# Tuning a nanobody against a UPF0033 protein

The target is a UPF0033 domain-containing protein from Bacillota. Its binding site combines a helical face, where hydrophobic and charged side chains mix, with a strand available for backbone pairing.

Target sequence: MKEVDARGLSCPEPLMLTAEALKKFKEPVKVLVTEPHQKMNVEKYARDHGRKAASSETEDGFAVMIE

Starting nanobody: EVQLVESGGGVVQPGGSLRLSCAASGFTFRNDYLHWVRQAPGKGPEWVSSITPDGDTTLYADSVKGRFTISRDNSKNTLYLQMNSLRPEDTALYYCARTRILYTDGVFRASPLEYSSQGTLVTVSS

Computed backbone of the complex, before any changes:
Amino acid sequence: MKEVDARGLSCPEPLMLTAEALKKFKEPVKVLVTEPHQKMNVEKYARDHGRKAASSETEDGFAVMIE
Amino acid sequence: EVQLVESGGGVVQPGGSLRLSCAASGFTFRNDYLHWVRQAPGKGPEWVSSITPDGDTTLYADSVKGRFTISRDNSKNTLYLQMNSLRPEDTALYYCARTRILYTDGVFRASPLEYSSQGTLVTVSS
Repeated sequence: MKEVDARGLSCPEPLMLTAEALKKFKEPVKVLVTEPHQKMNVEKYARDHGRKAASSETEDGFAVMIE
Repeated sequence: EVQLVESGGGVVQPGGSLRLSCAASGFTFRNDYLHWVRQAPGKGPEWVSSITPDGDTTLYADSVKGRFTISRDNSKNTLYLQMNSLRPEDTALYYCARTRILYTDGVFRASPLEYSSQGTLVTVSS
């Protein structure tokens, strides 16, 4: 599974990494973020670009699964 | 030596337009992600817009969507921000910045933002 590690980063880096990953890969992508607003922004970005997204809590933040 | 130098700021009335430029040297411009960040008086830095190395993907803060357009010319090593329908709340010192993205072992990571040193002042006032 392709992964984007955006933990500890701030705007715009989580969205920018997500954009790059979704541009390069059509298979599922896992995005790791620290803050709830980052999770929400990543989900919105994915859905705006035709991908399904779901999130879950992790020990140090959130994981967004993009399909 | 990495250098980012902005220009194009000035004083405009509400509803006006400005075009900012950022000239780059000391790195491989076409391989970097580029950003505009602004700082209004008494506030912290606010991300405005970003563009991918090839220009195919652009991102905007909600506050500027539909009014600002980011672009780049890799043959001139220059980043641009076209600002239309300017509002008083757009008044700020505008900086350009760059990021490198790395992909290793199936994981994307980013370097910290590297900002220009001076910025260019945009004042929107009657």

Numbering is sequential along each chain, not by an antibody scheme. Initially, the binder's Tyr33, Leu59 and Ile101 rest on the target helix, while its Phe108 lies along the strand. All structures and outcomes here come from comparing computed models, not from measurements.

## Tyr33Lys and Arg109Asp

What is this pair's predicted effect on binding? Decline, and a steep one. Tyr33 lies against the target's Met16 and hydrogen-bonds to Glu20, while Arg109 grazes its Asp5. The candidate has no reliable pose, perhaps because it loses an aromatic ring and brings two acids together.

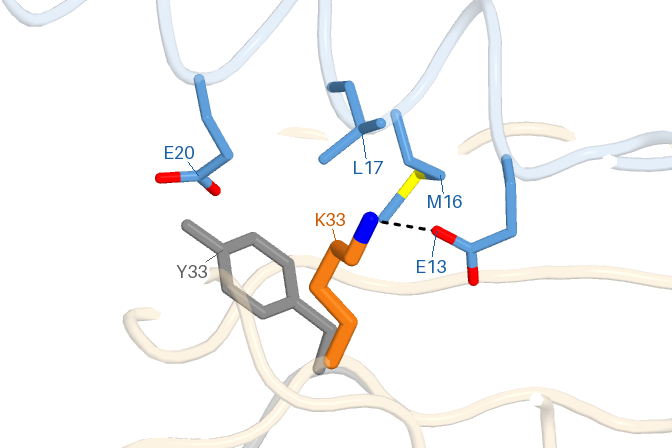
Tyr33Lys, with the old side chain gray, the new one orange, and target residues including Met16 and Glu20 blue. Each close-up shows one of several predicted models, with close polar atoms joined by dashes; the discussion ignores those that don't recur across predictions.

## Val107Leu and Phe108Arg

Would this candidate bind more strongly or more weakly? More weakly, the prediction says. Val107 touches the target's Glu3, and Phe108 nestles among its Val4, Ala21 and Phe25. No convincing pose remains; arginine's charge plausibly suits that hydrophobic patch poorly.

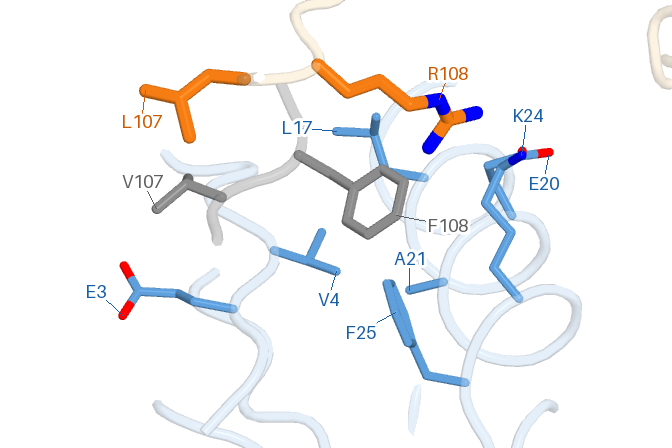
Phe108Arg and Val107Leu, laid onto the earlier pose beside target Glu3, Val4 and Phe25.

## Asp54Glu and Leu113Ile

Do these mutations gain affinity? No, predicted affinity is about unchanged. Glutamate preserves Asp54's salt bridge to the target's Lys23, and residue 113 stays at the fringe. Both swaps conserve the original chemistry.

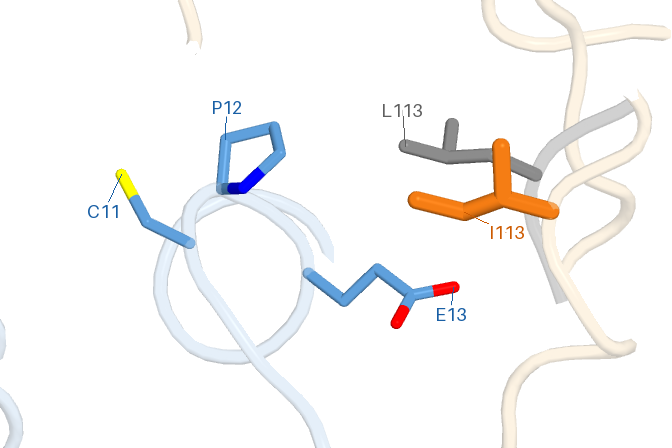
Leu113Ile near target Cys11, Pro12 and Glu13.

## Ile101Asp and Leu113Asn

Is this candidate predicted to bind more strongly? No, far more weakly. Ile101 rests on the target's Leu17, while Leu113 skims its Pro12 and Glu13. With both made polar, the binder cannot be placed confidently. An aspartate may be unwelcome on this greasy, acid-flanked surface.

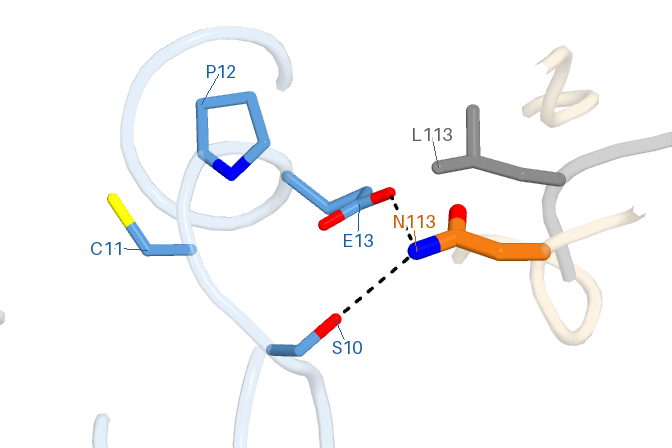
Leu113Asn near target Cys11, Pro12 and Glu13.

## Tyr103Ile and Phe108Asn

Is this pair an upgrade over the current lead? No, it is a predicted downgrade. Both original rings touch the target's Phe25, and the candidate's placement is uncertain. Polar asparagine is probably a poor partner for that patch.

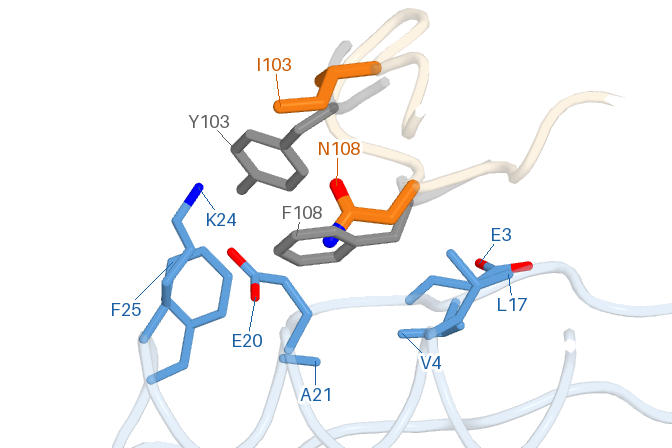
Phe108Asn and Tyr103Ile with target Val4, Ala21 and Phe25.

## Tyr103Asp and Phe108Leu

How do these mutations change affinity? The models leave it about the same. Asp103 only brushes the target's Phe25, but Leu108 keeps the backbone hydrogen bonds to Glu3 and Asp5 and the packing against Val4 and Ala21. The binder's Arg109 also gains a salt bridge to Asp5. Position 108 apparently does not require a ring.

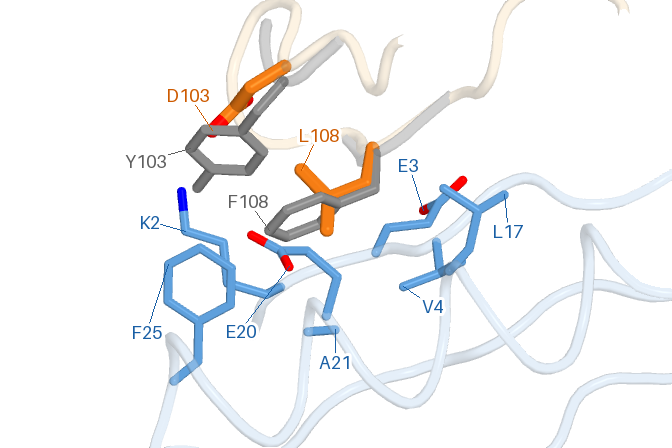
Phe108Leu and Tyr103Asp with target Val4, Ala21 and Phe25.

## Arg109Lys and Ser111Arg

What is the predicted consequence for binding? None. Residue 109 stays positive and only grazes the target's Asp5 and Leu17, while residue 111 hardly reaches Glu13 in either form. The starting design remains the current lead.

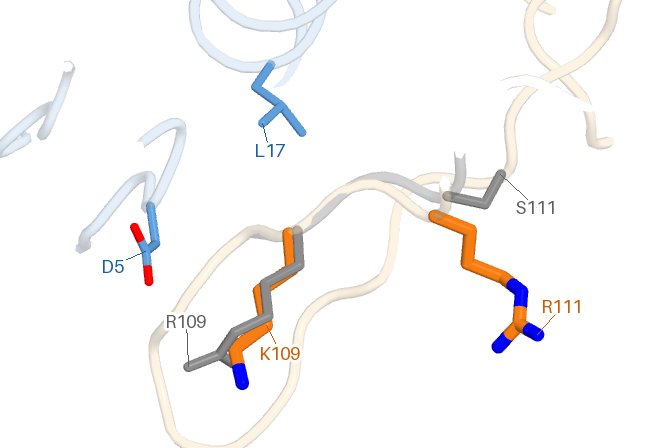
Arg109Lys and Ser111Arg with target Asp5 and Leu17.

## Tyr33Phe and Thr99Val

Would this pair make a stronger or a weaker binder? Stronger, by prediction, and it becomes the current lead. Phe33 gives up the hydrogen bond to the target's Glu20 but adds Leu17 to its contacts with Met16 and Glu20. Val99 settles against the target's Glu13, which threonine scarcely reached. Shedding hydroxyls may suit this partly hydrophobic face, though neither mutation can be credited alone.

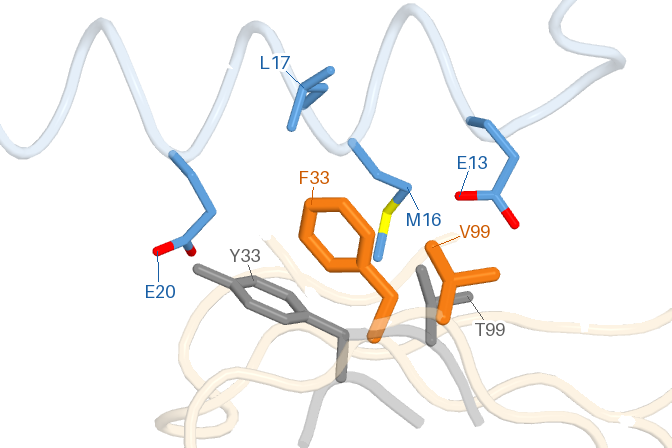
Tyr33Phe and Thr99Val with target Glu13, Met16, Leu17 and Glu20.

## Phe108Leu

Is Phe108Leu alone a gain-of-affinity mutation? Yes, predicted affinity improves, and it is carried forward. Leucine loses the target's Phe25 but retains the backbone bonds and the contacts with Val4, Leu17 and Ala21. The smaller side chain may let the loop seat better: the binder's Val107 now meets Asp5 and its Ala110 meets Leu17, although Gly106 loses a backbone bond.

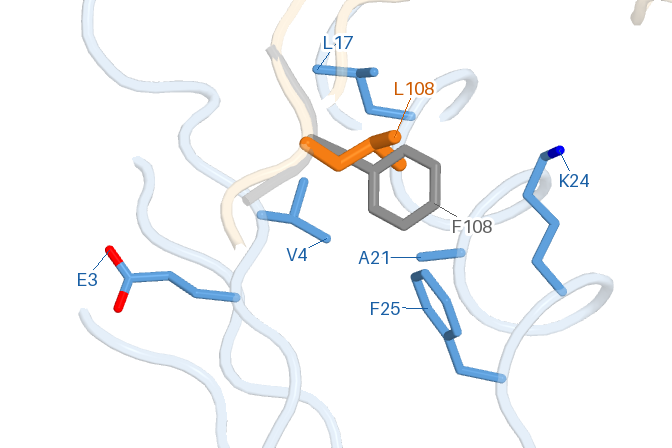
Phe108Leu among target Val4, Leu17, Ala21 and Phe25.

## Leu59Tyr

Is Leu59Tyr predicted to tighten binding? No, it appears to weaken it. Leucine covers the target's Leu15 and Met16, whereas tyrosine keeps only Met16. The binder's Pro53, Val99 and Ile101 also lose helix contacts, suggesting that the bulkier ring shifts the fit.

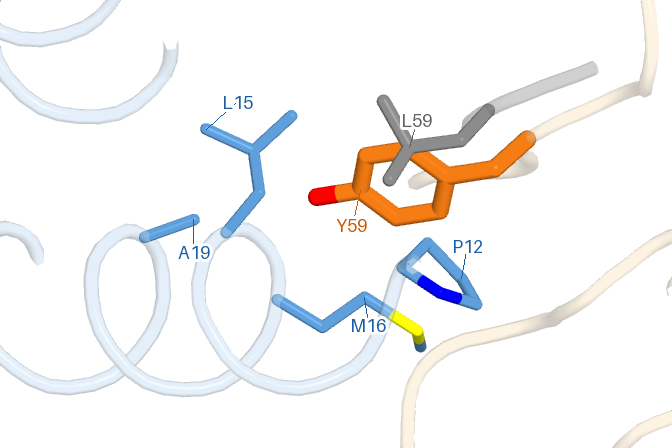
Leu59Tyr beside target Leu15 and Met16.

## Thr57Gln and Val107Ile

Does this candidate improve on the current lead? No, it is a large predicted downgrade. Residue 57 trades packing against the target's Ala19 for a hydrogen bond to Tyr45, and residue 107 still touches Glu3 and Asp5. These contacts do not explain the drop.

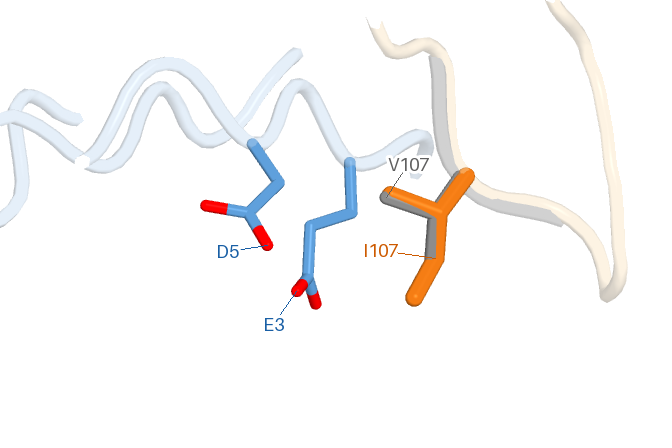
Val107Ile beside target Glu3 and Asp5.

## Ala110Met

What does Ala110Met do to affinity? It is expected to lower it sharply. Alanine touches the target's Leu17; methionine also reaches Leu9 and Glu13. Meanwhile, Glu13 loses its hydrogen bond with the binder's His35 and its contact with Val99. The long side chain seems to crowd out useful neighbors.

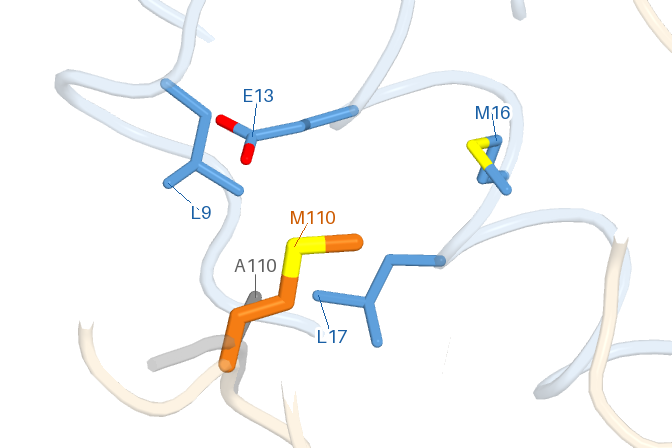
Ala110Met among target Leu9, Glu13 and Leu17.

## Thr52Ile and Leu113Val

Which word describes this pair's predicted effect on binding? Improvement, so both join the current lead. Residue 52 moves from the target's Met16 to Lys23, where isoleucine may suit the lysine's hydrocarbon stem. Residue 113 still only skims Glu13, but the two contributions cannot be separated.

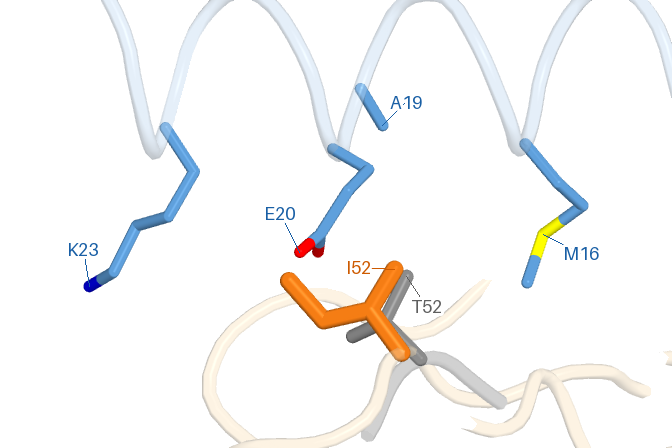
Thr52Ile with target Met16 and Lys23.

## Ser50Tyr and Arg109Tyr

Is this a stronger or a weaker candidate? Much weaker, in the models. Tyr50 adds the target's Pro12 to serine's Met16 contact, but Tyr109 forfeits the salt bridge to Asp5. The binder's His35 also loses its hydrogen bond to Glu13. Added bulk and lost charge could both matter.

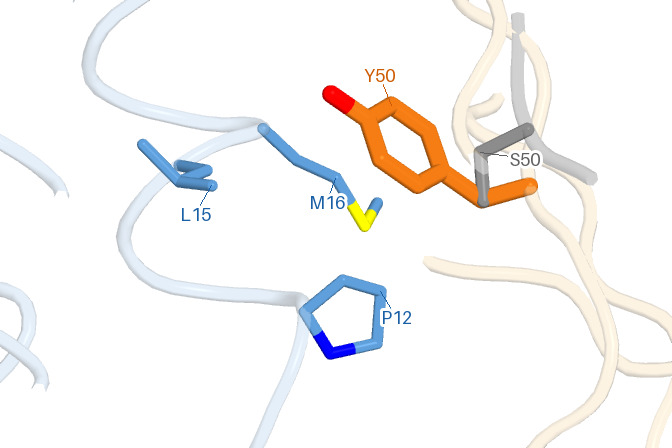
Ser50Tyr beside target Pro12, Leu15 and Met16.

## Thr57Leu

Does Thr57Leu raise affinity? No, computed affinity holds roughly steady. Leucine leans on the target's Tyr45, which threonine hardly touched, but the binder's Val99 and Ala110 lose their contacts with Glu13 and Leu17. Gains and losses may cancel.

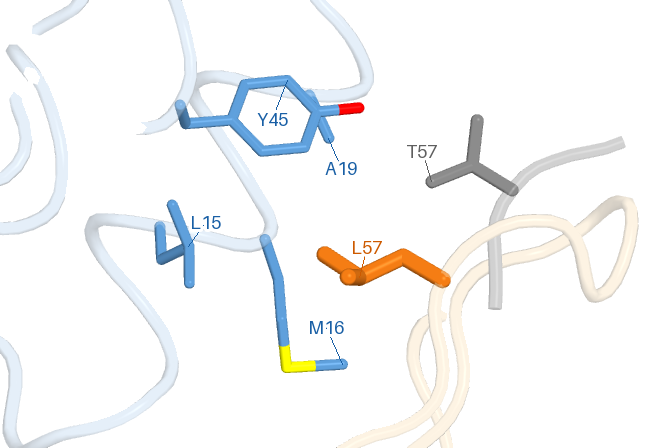
Thr57Leu near target Ala19 and Tyr45.

## Val113Phe

Is Val113Phe predicted to bind more strongly? No, it appears comparable, and valine stays. The ring makes fuller contact with the target's Glu13 than valine does, but covering a charged residue at the rim probably earns little.

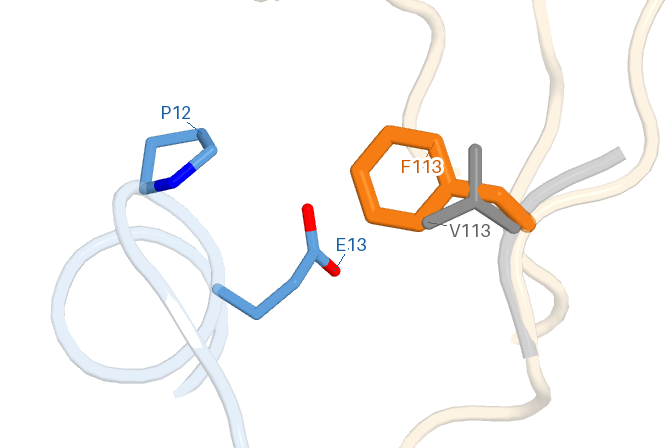
Val113Phe beside target Pro12 and Glu13.

## Arg109Asp

Is Arg109Asp an upgrade for binding? No, it is modelled as a downgrade. Arginine lies against the target's Asp5 and forms a salt bridge with it. Aspartate puts a negative charge there instead, likely turning attraction into repulsion.

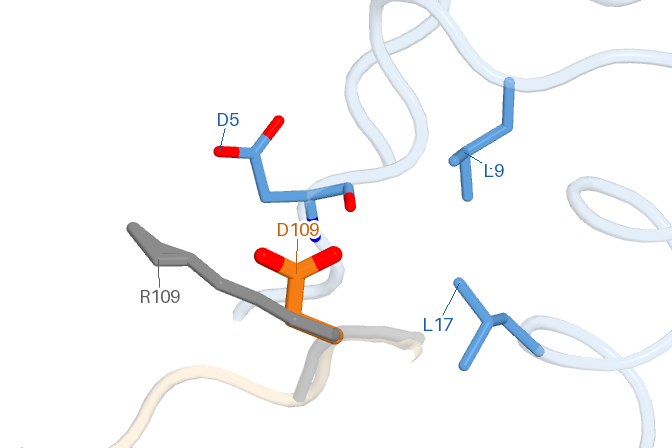
Arg109Asp with target Asp5, Leu9 and Leu17.

## Arg30Lys and Ile52Val

How does this pair change affinity? It lowers predicted affinity greatly. Residue 30 has no lasting target contact in either form. Unlike isoleucine, Val52 scarcely reaches the target's Lys23, which also loses its packing with the binder's Asp56. The shorter side chain is a plausible cause, though it is not tested alone.

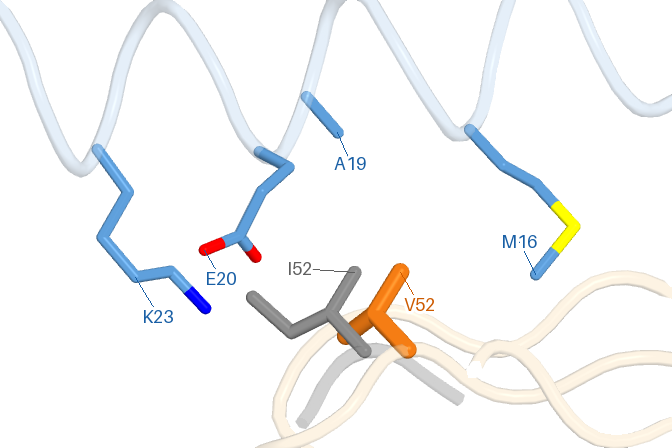
Ile52Val with target Met16 and Lys23.

## What this target wants

The best design carries Tyr33Phe, Thr52Ile, Thr99Val, Phe108Leu and Leu113Val, and is predicted to bind far better than the start.

Final sequence: EVQLVESGGGVVQPGGSLRLSCAASGFTFRNDFLHWVRQAPGKGPEWVSSIIPDGDTTLYADSVKGRFTISRDNSKNTLYLQMNSLRPEDTALYYCARVRILYTDGVLRASPVEYSSQGTLVTVSS

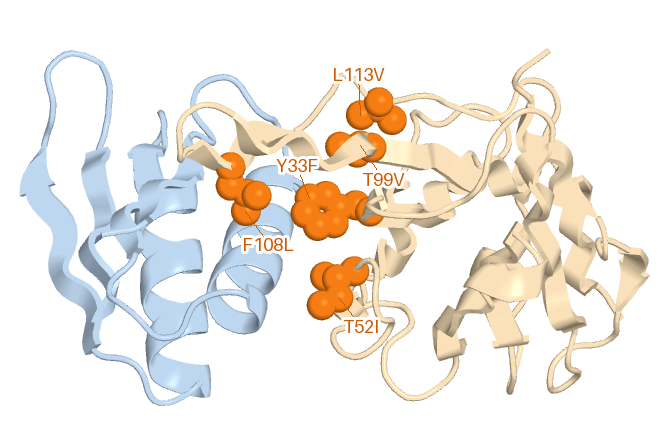
The final complex, with the target pale blue, the binder pale orange and the mutated side chains as orange spheres.

On the helix, the predictions favor closely fitted hydrophobic side chains. The binder's Phe33 and Leu59 cover the target's Leu15, Met16 and Leu17, while its Val99, Ile101 and Ile52 meet Glu13, Glu20 and Lys23, respectively. Along the strand, they favor leucine at binder position 108, packed against the target's Val4 and Ala21 with its backbone bonded to Glu3 and Asp5.

Polar partners complete the modelled interface: the binder's Asp54 and Asp56 pair with the target's Lys23, Arg109 with Asp5, and His35 with Glu13. Binder position 113 tolerates several hydrophobic residues.

The predictions disfavor extra bulk at binder positions 59 and 110, and an acid at 109. Paired mutations also caution, less directly, against charged or strongly polar residues at 33, 101 and 108, a large ring at 50, and valine at 52. Extra contacts are no guarantee of a better prediction, especially when they displace existing ones.